The target is a bacterial methyltransferase.

Target sequence: MSKWNYGDAYLKYPLSQAPYIFNNGSIVQVHDIFNPLPEFMKKADLIFVDPPWNRGNINTFYMKAEKEERIDNFSDFYIRLFKCIRKIKAKTCYIEIGKEFLADFIIEAKKIYKYVTFYNSSYYHSKDKICYVIRGSRKFKKPKLDYMDEEDIIEWVCTNEDYDIIGDLCMGRGLVGLNAYKNGKKFVGTELNHKRLSVLIERIEKYKEGQGNVK

Starting binder: GLTDEEIEEVAAEVREIFAARGLGPEEADDLVEIMVDRGFSSEEILDVVRSAEELDSDDFVIEVLDLILARQR

Structure prediction before any mutation:
Amino acid sequence: MSKWNYGDAYLKYPLSQAPYIFNNGSIVQVHDIFNPLPEFMKKADLIFVDPPWNRGNINTFYMKAEKEERIDNFSDFYIRLFKCIRKIKAKTCYIEIGKEFLADFIIEAKKIYKYVTFYNSSYYHSKDKICYVIRGSRKFKKPKLDYMDEEDIIEWVCTNEDYDIIGDLCMGRGLVGLNAYKNGKKFVGTELNHKRLSVLIERIEKYKEGQGNVK
Amino acid sequence: GLTDEEIEEVAAEVREIFAARGLGPEEADDLVEIMVDRGFSSEEILDVVRSAEELDSDDFVIEVLDLILARQR
């Protein structure tokens, strides 16, 4: 796979605007978060999402998805994100965010969840790449996740949280869905860019091949 | 289109410009990818990024995006 494209996954696993259903009943769809939330997303009892962190990020992602939309106010996006989270009604929610909007995201999370905390985190397994992971829940629980890299938190959550179906509103290349799948769990998700979702499908198919020669 | 080697060469320059402004290499690579997908040459990519740099705006990424829209053909 070339670093500078999504490889050929989107040619091998082309996606329409219709839901795509995996063999274990997991469901994904190419979807703009500003459009009505797909009903299948309401099946999630756990959420883990890494959204755009600021106005530059979201507009870059729209342009990467070959969309002409322009978001002038980042709060329009995260107000919409939290409306979707509220509609899903998952018992626990994890959200990655950078420093600039951490406080705003915590405020929104507290409107939905009785217990809200956050963890100091990192990305790319680098101490210089700082981010934060917010955890909101309806029941008190205090997992020891502080100073873990965000990918390690995803793996821990998919392995150790109590859930049947994990949801992700900003799937990207699908690390959350892949980890849930590896743990025998279902996932539901949306992503703006069809090429990124095709990478997830390819990753799951390759994982299945690595588990044996099932024909 | 540009070869992977040509893209990596221009991306290295763009990353240096982004680093000087406190922006990470992933942000630089995303914008390079957009311009490559839209048919920009290496010289055109650098012209966009350097033009945004001269404006020295708090919204550097937004300035780059605006220039991409203005210059795509």

All structures and binding changes here come from computer predictions, not measurements.

Q: How does p.Ile7Phe, in the binder's first helix, compare with the starting design, our initial reference?

A: It scores below the reference. Ile7 rests against target Trp4, whereas the mutant has no reliable pose. A rigid ring may fit poorly there.

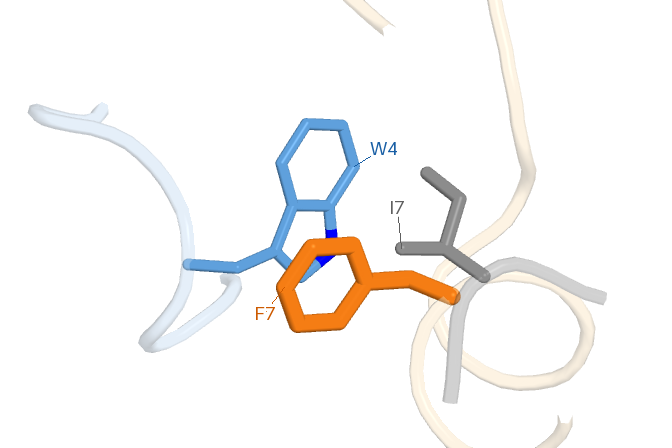
p.Ile7Phe beside target Trp4, with the old side chain gray, the new one orange and target residues blue. The close-ups each come from a single predicted structure, whose polar contacts are dashed; the text goes by what most predictions agree on, which may be fewer bonds.

Q: What does p.Glu33Met do in helix 2?

A: Predicted affinity is much lower. Binder Glu33 forms a salt bridge with target Lys64, which neutral methionine cannot replace. That is a plausible cause, though the mutant's placement is uncertain.

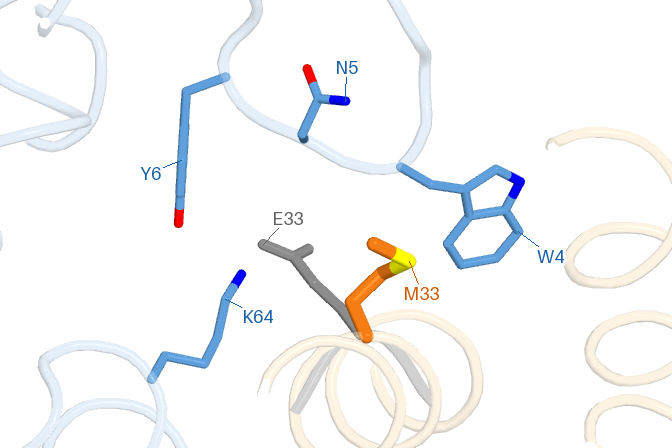
p.Glu33Met overlaid on the earlier pose, near target Trp4, Asn5, Tyr6 and Lys64.

Q: How do p.Ala20Glu in helix 1 and p.Leu69Lys in helix 4 fare together?

A: Computed binding goes up, and this mutant becomes the reference. Binder position 20 makes no lasting contact either way, while position 69 trades packing against target Met63 for a salt bridge with target Glu68. Binder Asp58 also gains contacts with target Asn54 and Gly56. The added charge pairing may help, but neither swap is tested alone.

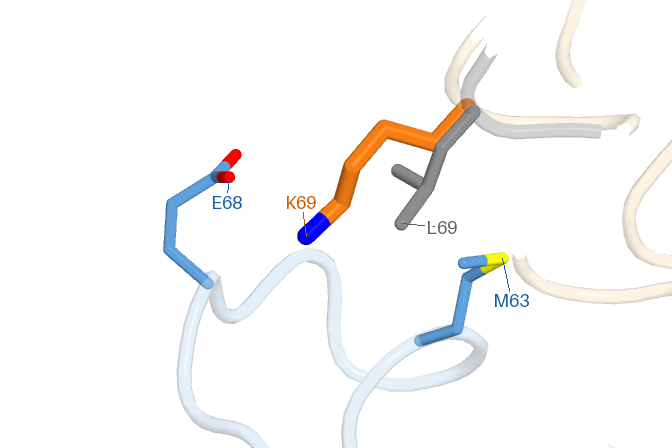
p.Leu69Lys with target Met63 and Glu68.

Q: What follows from p.Ile7Tyr in helix 1 with p.Leu65Tyr in helix 4?

A: The pair underperforms badly in silico and yields no dependable pose. In the reference, Ile7 meets target Trp4, and Leu65 nestles against target Asn59, Thr60 and Met63. Either tyrosine could be too bulky.

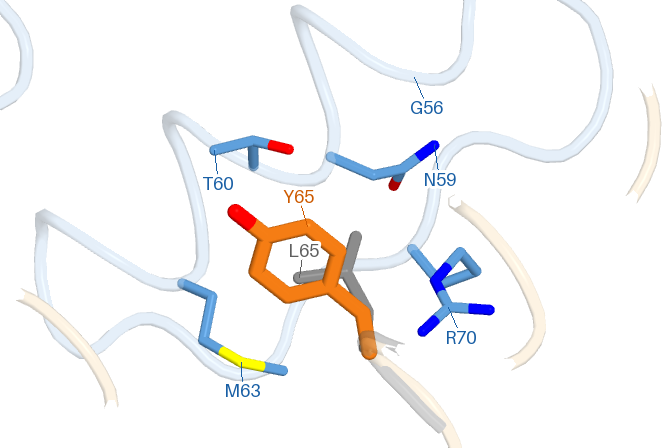
p.Leu65Tyr overlaid on the earlier pose, near target Asn59, Thr60 and Met63.

Q: What about p.Glu44Gln in helix 3 with p.Lys69Leu in helix 4?

A: The mutant scores below the reference. Binder position 44 has no stable contact before or after. Leu69 returns to target Met63, giving up the bridge to target Glu68, and binder Asp58 loses its recent gains. This supports lysine at 69, although the second swap clouds the comparison.

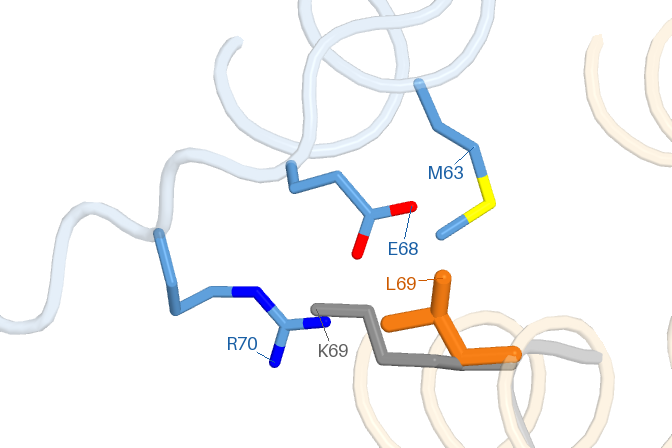
p.Lys69Leu with target Met63, Glu68 and Arg70.

Q: How does helix 1 respond to p.Ile7Met?

A: Predicted affinity is higher, so Met7 is carried forward. Like isoleucine, it lies against target Trp4, but its flexible, unbranched chain may follow the ring better than a branched or aromatic one. Binder Glu33 gains a hydrogen bond to the backbone of target Asn5, and binder Glu26 switches its salt bridge from target Lys129 to Arg173.

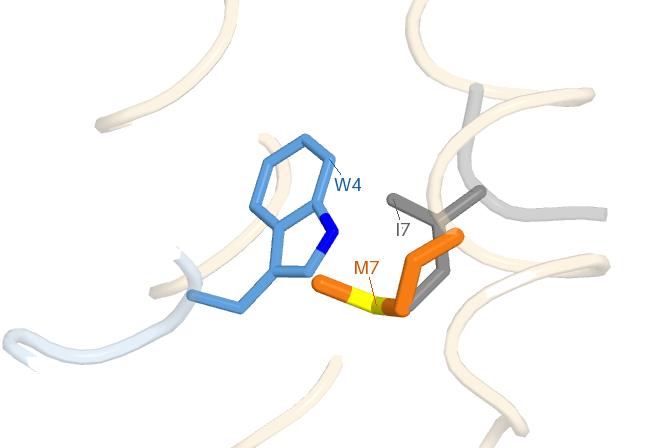
p.Ile7Met beside target Trp4.

Q: What happens with p.Asp4Tyr in helix 1 and p.Asp58Tyr in helix 4?

A: Computed binding goes down sharply. Binder Tyr4 touches target Ser2 and Trp4 but lacks aspartate's hydrogen bond to Ser2. Binder Tyr58 reaches target Asn54 and Glu100, abandoning a salt bridge with target Arg55 and a hydrogen bond to the Gly56 backbone. The new contacts apparently do not repay the losses, though either swap could be responsible.

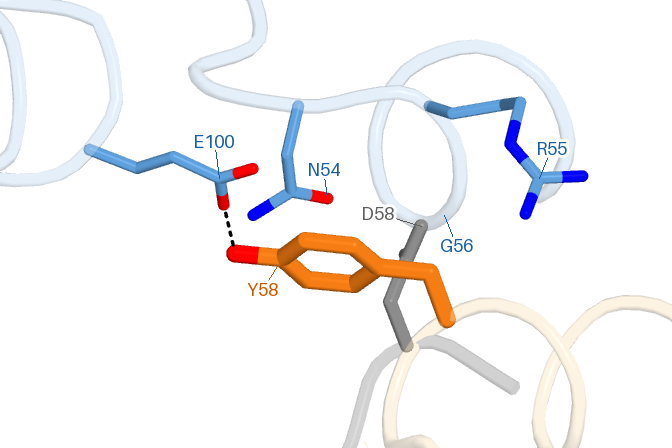
p.Asp58Tyr with target Asn54, Arg55, Gly56 and Glu100.

Q: What is the effect of p.Glu27Met in helix 2?

A: It is predicted to impair binding. Binder Glu27 has no persistent contact in this reference, while methionine settles against target Asn57 and Thr60. Meanwhile, binder Glu26 loses its bridge to target Arg173, and binder Asp37 its hydrogen bond to target Asn5. Making room for methionine may disturb the rest of the helix.

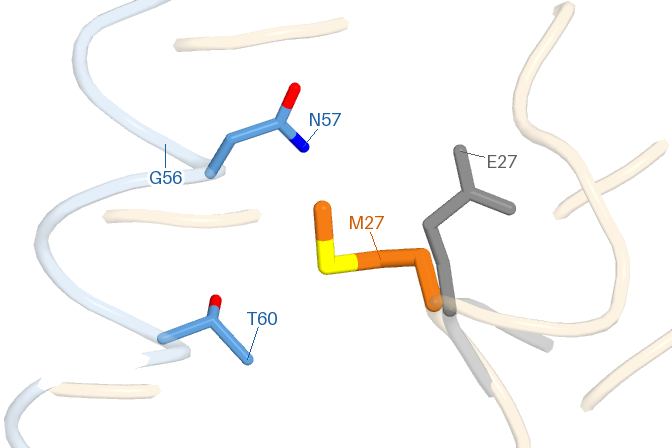
p.Glu27Met with target Gly56, Asn57 and Thr60.

Q: Where does p.Arg15Val in helix 1, combined with p.Glu33Gly in helix 2, rank?

A: It scores far below the reference. Binder Arg15 only grazes target Trp4, and valine makes no lasting contact. Gly33 gives up the salt bridge to target Lys64, the hydrogen bond to target Asn5 and most of the packing. Glycine also tends to destabilize helices. Position 33 is the likelier cause, given the methionine result, but is not isolated here.

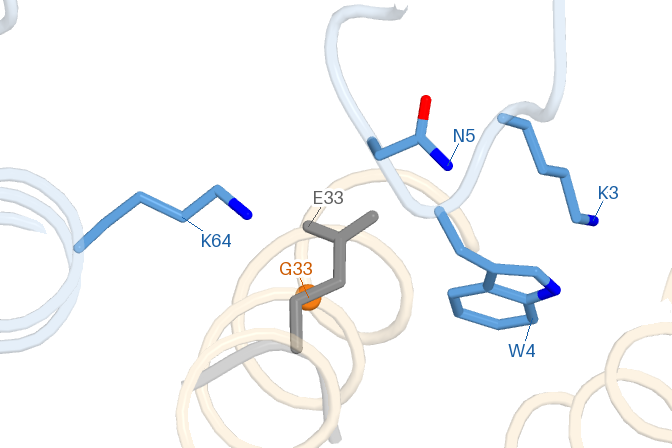
p.Glu33Gly with target Lys3, Trp4, Asn5 and Lys64.

Q: Does p.Arg21Lys, in helix 1, make a difference?

A: The mutant outperforms the reference in silico and replaces it. Neither side chain has a steady hold on the target, so direct contacts do not explain the gain. Helix 1 may sit differently: binder Glu8 now lies against target Trp4, binder Arg15 meets target Tyr124, and binder Glu16 pairs with target Lys129.

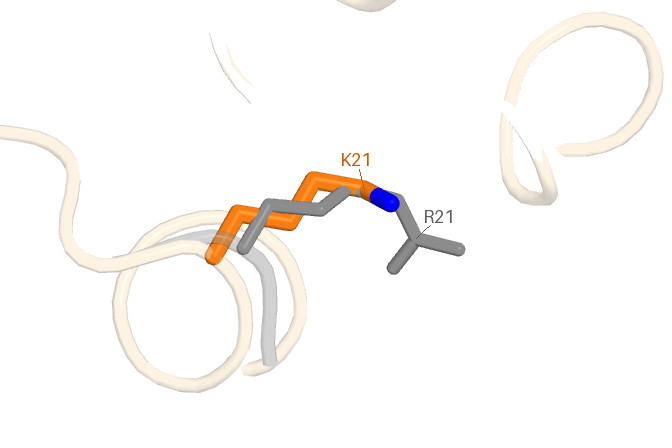
p.Arg21Lys, with the old binder overlaid on the new pose and no target residue close enough to draw.

Q: How do p.Met7Ile and p.Glu8Arg, neighbors in helix 1, fare?

A: Predicted affinity is far lower. Ile7 still meets target Trp4, but Arg8 keeps neither glutamate's packing on that ring nor its salt bridge with target Lys3. Charge repulsion may add to the cost of giving up methionine.

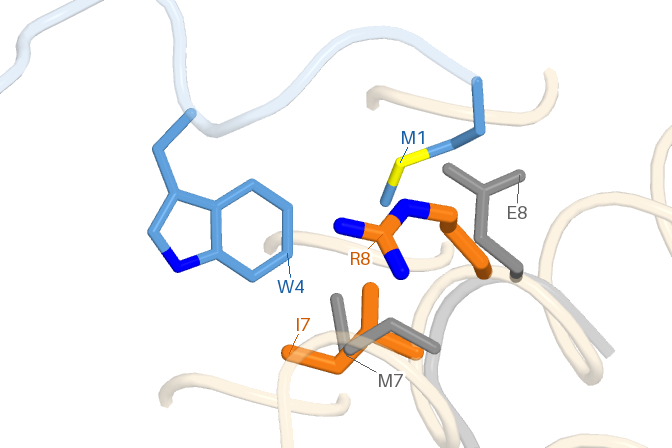
p.Met7Ile and p.Glu8Arg near target Met1 and Trp4, with the old binder overlaid on the new pose.

Q: What does p.Glu16Tyr do in the same helix?

A: Computed binding drops steeply. Binder position 16 loses its salt bridge with target Lys129, and tyrosine finds no stable partner. Binder Asp4, Glu8 and Arg15 also lose contacts, suggesting that the charge pair helps position the helix.

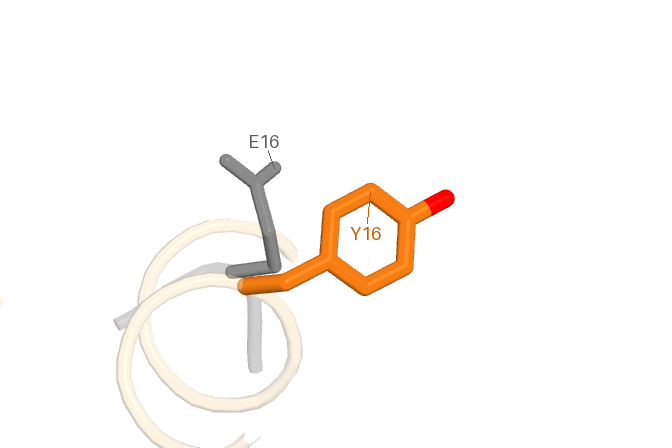
p.Glu16Tyr, with the old binder overlaid on the new pose and no target residue close enough to draw.

Q: What comes of p.Val61Asn in helix 4?

A: It is predicted to impair binding severely. Asparagine keeps valine's contact with target Gly56 and adds a hydrogen bond to target Thr60, but binder Glu27 and Asp30 lose contacts. One hydrogen bond may not repay the cost of stripping water from an amide where a nonpolar group sat.

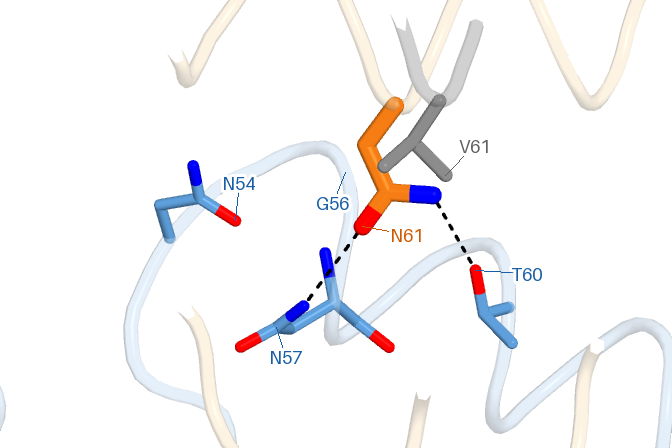
p.Val61Asn with target Asn54, Gly56, Asn57 and Thr60.

Q: How does p.Arg15Leu in helix 1 fare with p.Leu65Asn in helix 4?

A: This mutant scores far below the reference and cannot be placed reliably. The swaps remove binder Arg15, which lies against target Tyr124, and binder Leu65, which covers target Asn59, Thr60 and Met63. Asparagine may be too small and polar for that patch, but the two effects cannot be separated.

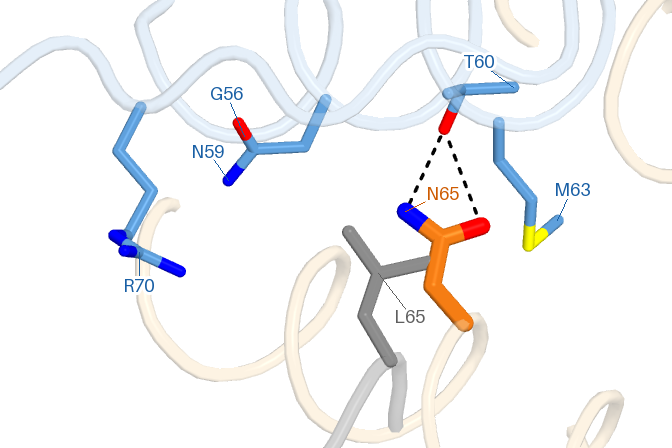
p.Leu65Asn with target Asn59, Thr60 and Met63.

Q: What is the outcome of p.Glu8Tyr in helix 1?

A: Predicted affinity is much lower. Tyrosine retains neither the bridge to target Lys3 nor the packing against target Trp4, and binder Asp4 loses its hydrogen bond to target Ser2. Together with the arginine mutant, this suggests that position 8 needs a negative charge.

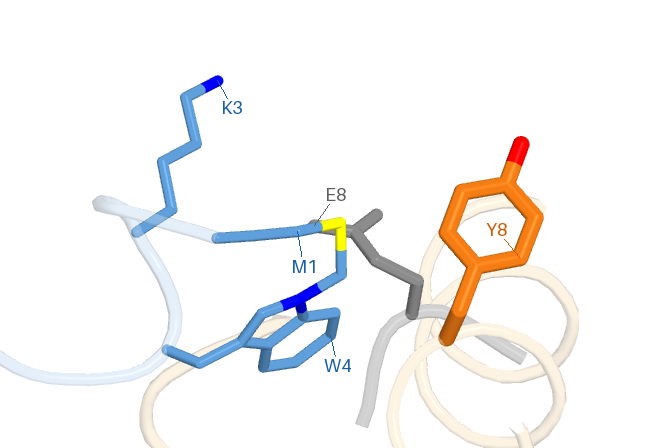
p.Glu8Tyr with target Met1, Lys3 and Trp4.

Q: And p.Phe18Leu, also in helix 1?

A: It underperforms by a wide margin in silico. Binder Phe18 merely brushes target Asn57, so its own contact explains little. With leucine, binder Gly24 loses its backbone hydrogen bond to that residue, and binder Glu27 lets go of target Phe61 and Arg196. The ring may support the turn into helix 2.

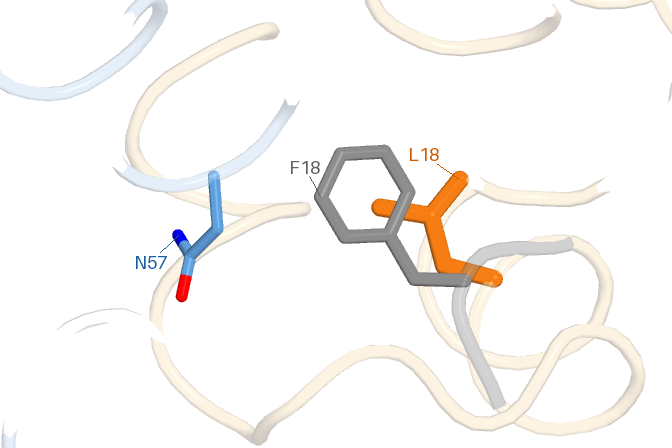
p.Phe18Leu near target Asn57.

Q: What does the adjacent swap p.Ala19Pro bring?

A: Computed binding goes down. Binder Ala19 touches target Lys129, whereas proline has no lasting contact, and binder Arg15, Glu16 and Gly24 lose interactions too. Proline lacks the backbone NH that a helix uses for hydrogen bonding, so it probably distorts this stretch.

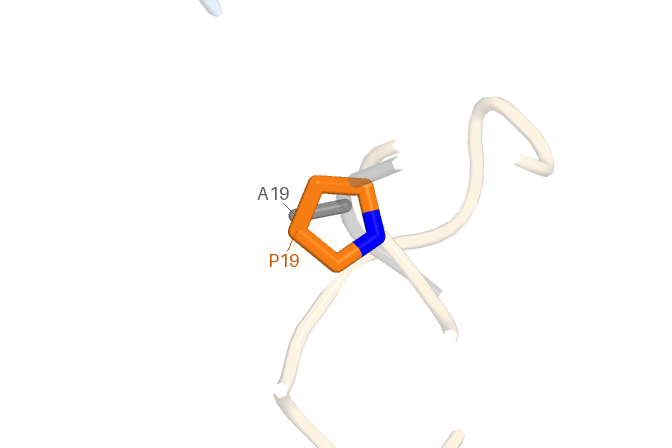
p.Ala19Pro, with the old binder overlaid on the new pose and no target residue close enough to draw.

Q: How does p.Glu27Gly in helix 2 compare?

A: It scores about level with the reference, which is retained. Binder Glu27 now hydrogen-bonds to target Asn57, lies against Thr60 and Phe61, and pairs with Arg196, while glycine only skims the surface. The contacts do not explain the tie. This position seems to tolerate losing its side chain better than gaining a long nonpolar one.

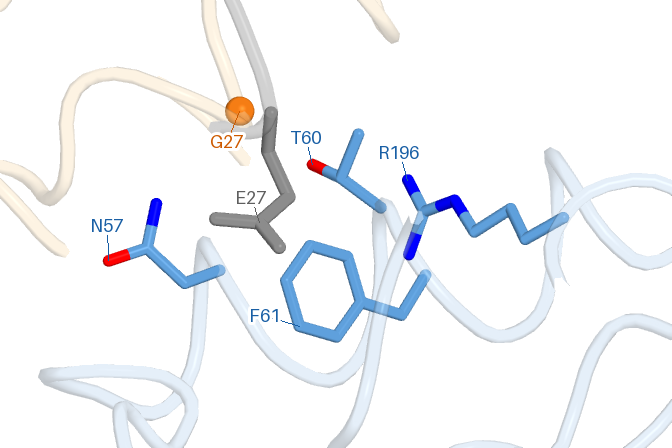
p.Glu27Gly with target Asn57, Thr60, Phe61 and Arg196.

The best design overall carries p.Ile7Met, p.Ala20Glu, p.Arg21Lys and p.Leu69Lys. It scores far above the start and has a confidently predicted interface.

Final binder: GLTDEEMEEVAAEVREIFAEKGLGPEEADDLVEIMVDRGFSSEEILDVVRSAEELDSDDFVIEVLDLIKARQR

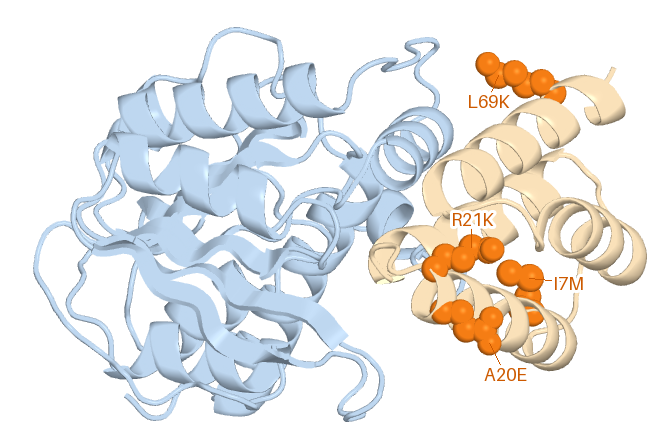
The final complex, with the target pale blue, the binder pale orange and side chains changed from the start as orange spheres.

For this target, the predictions favor nonpolar packing at two sites. Target Trp4 prefers flexible methionine at binder position 7, and the target helix spanning Gly56 to Met63 suits binder Val61 and, less certainly, Leu65.

They also favor acidic side chains facing the target's lysines: binder Glu8 for Lys3, Glu16 for Lys129 and Glu33 for Lys64. Binder Asp4 at target Ser2, Asp58 at target Arg55, and Lys69 have support only from paired swaps. In the final model, Lys69 rests on target Met63 without its earlier salt bridge. Binder Phe18, Ala19 and Lys21 appear to help mainly by shaping the binder.

The predictions argue against aromatic rings at binder positions 7, 8 and 16, loss of the acid at 33, proline at 19, methionine at 27 and asparagine at 61, even when a swap adds a contact.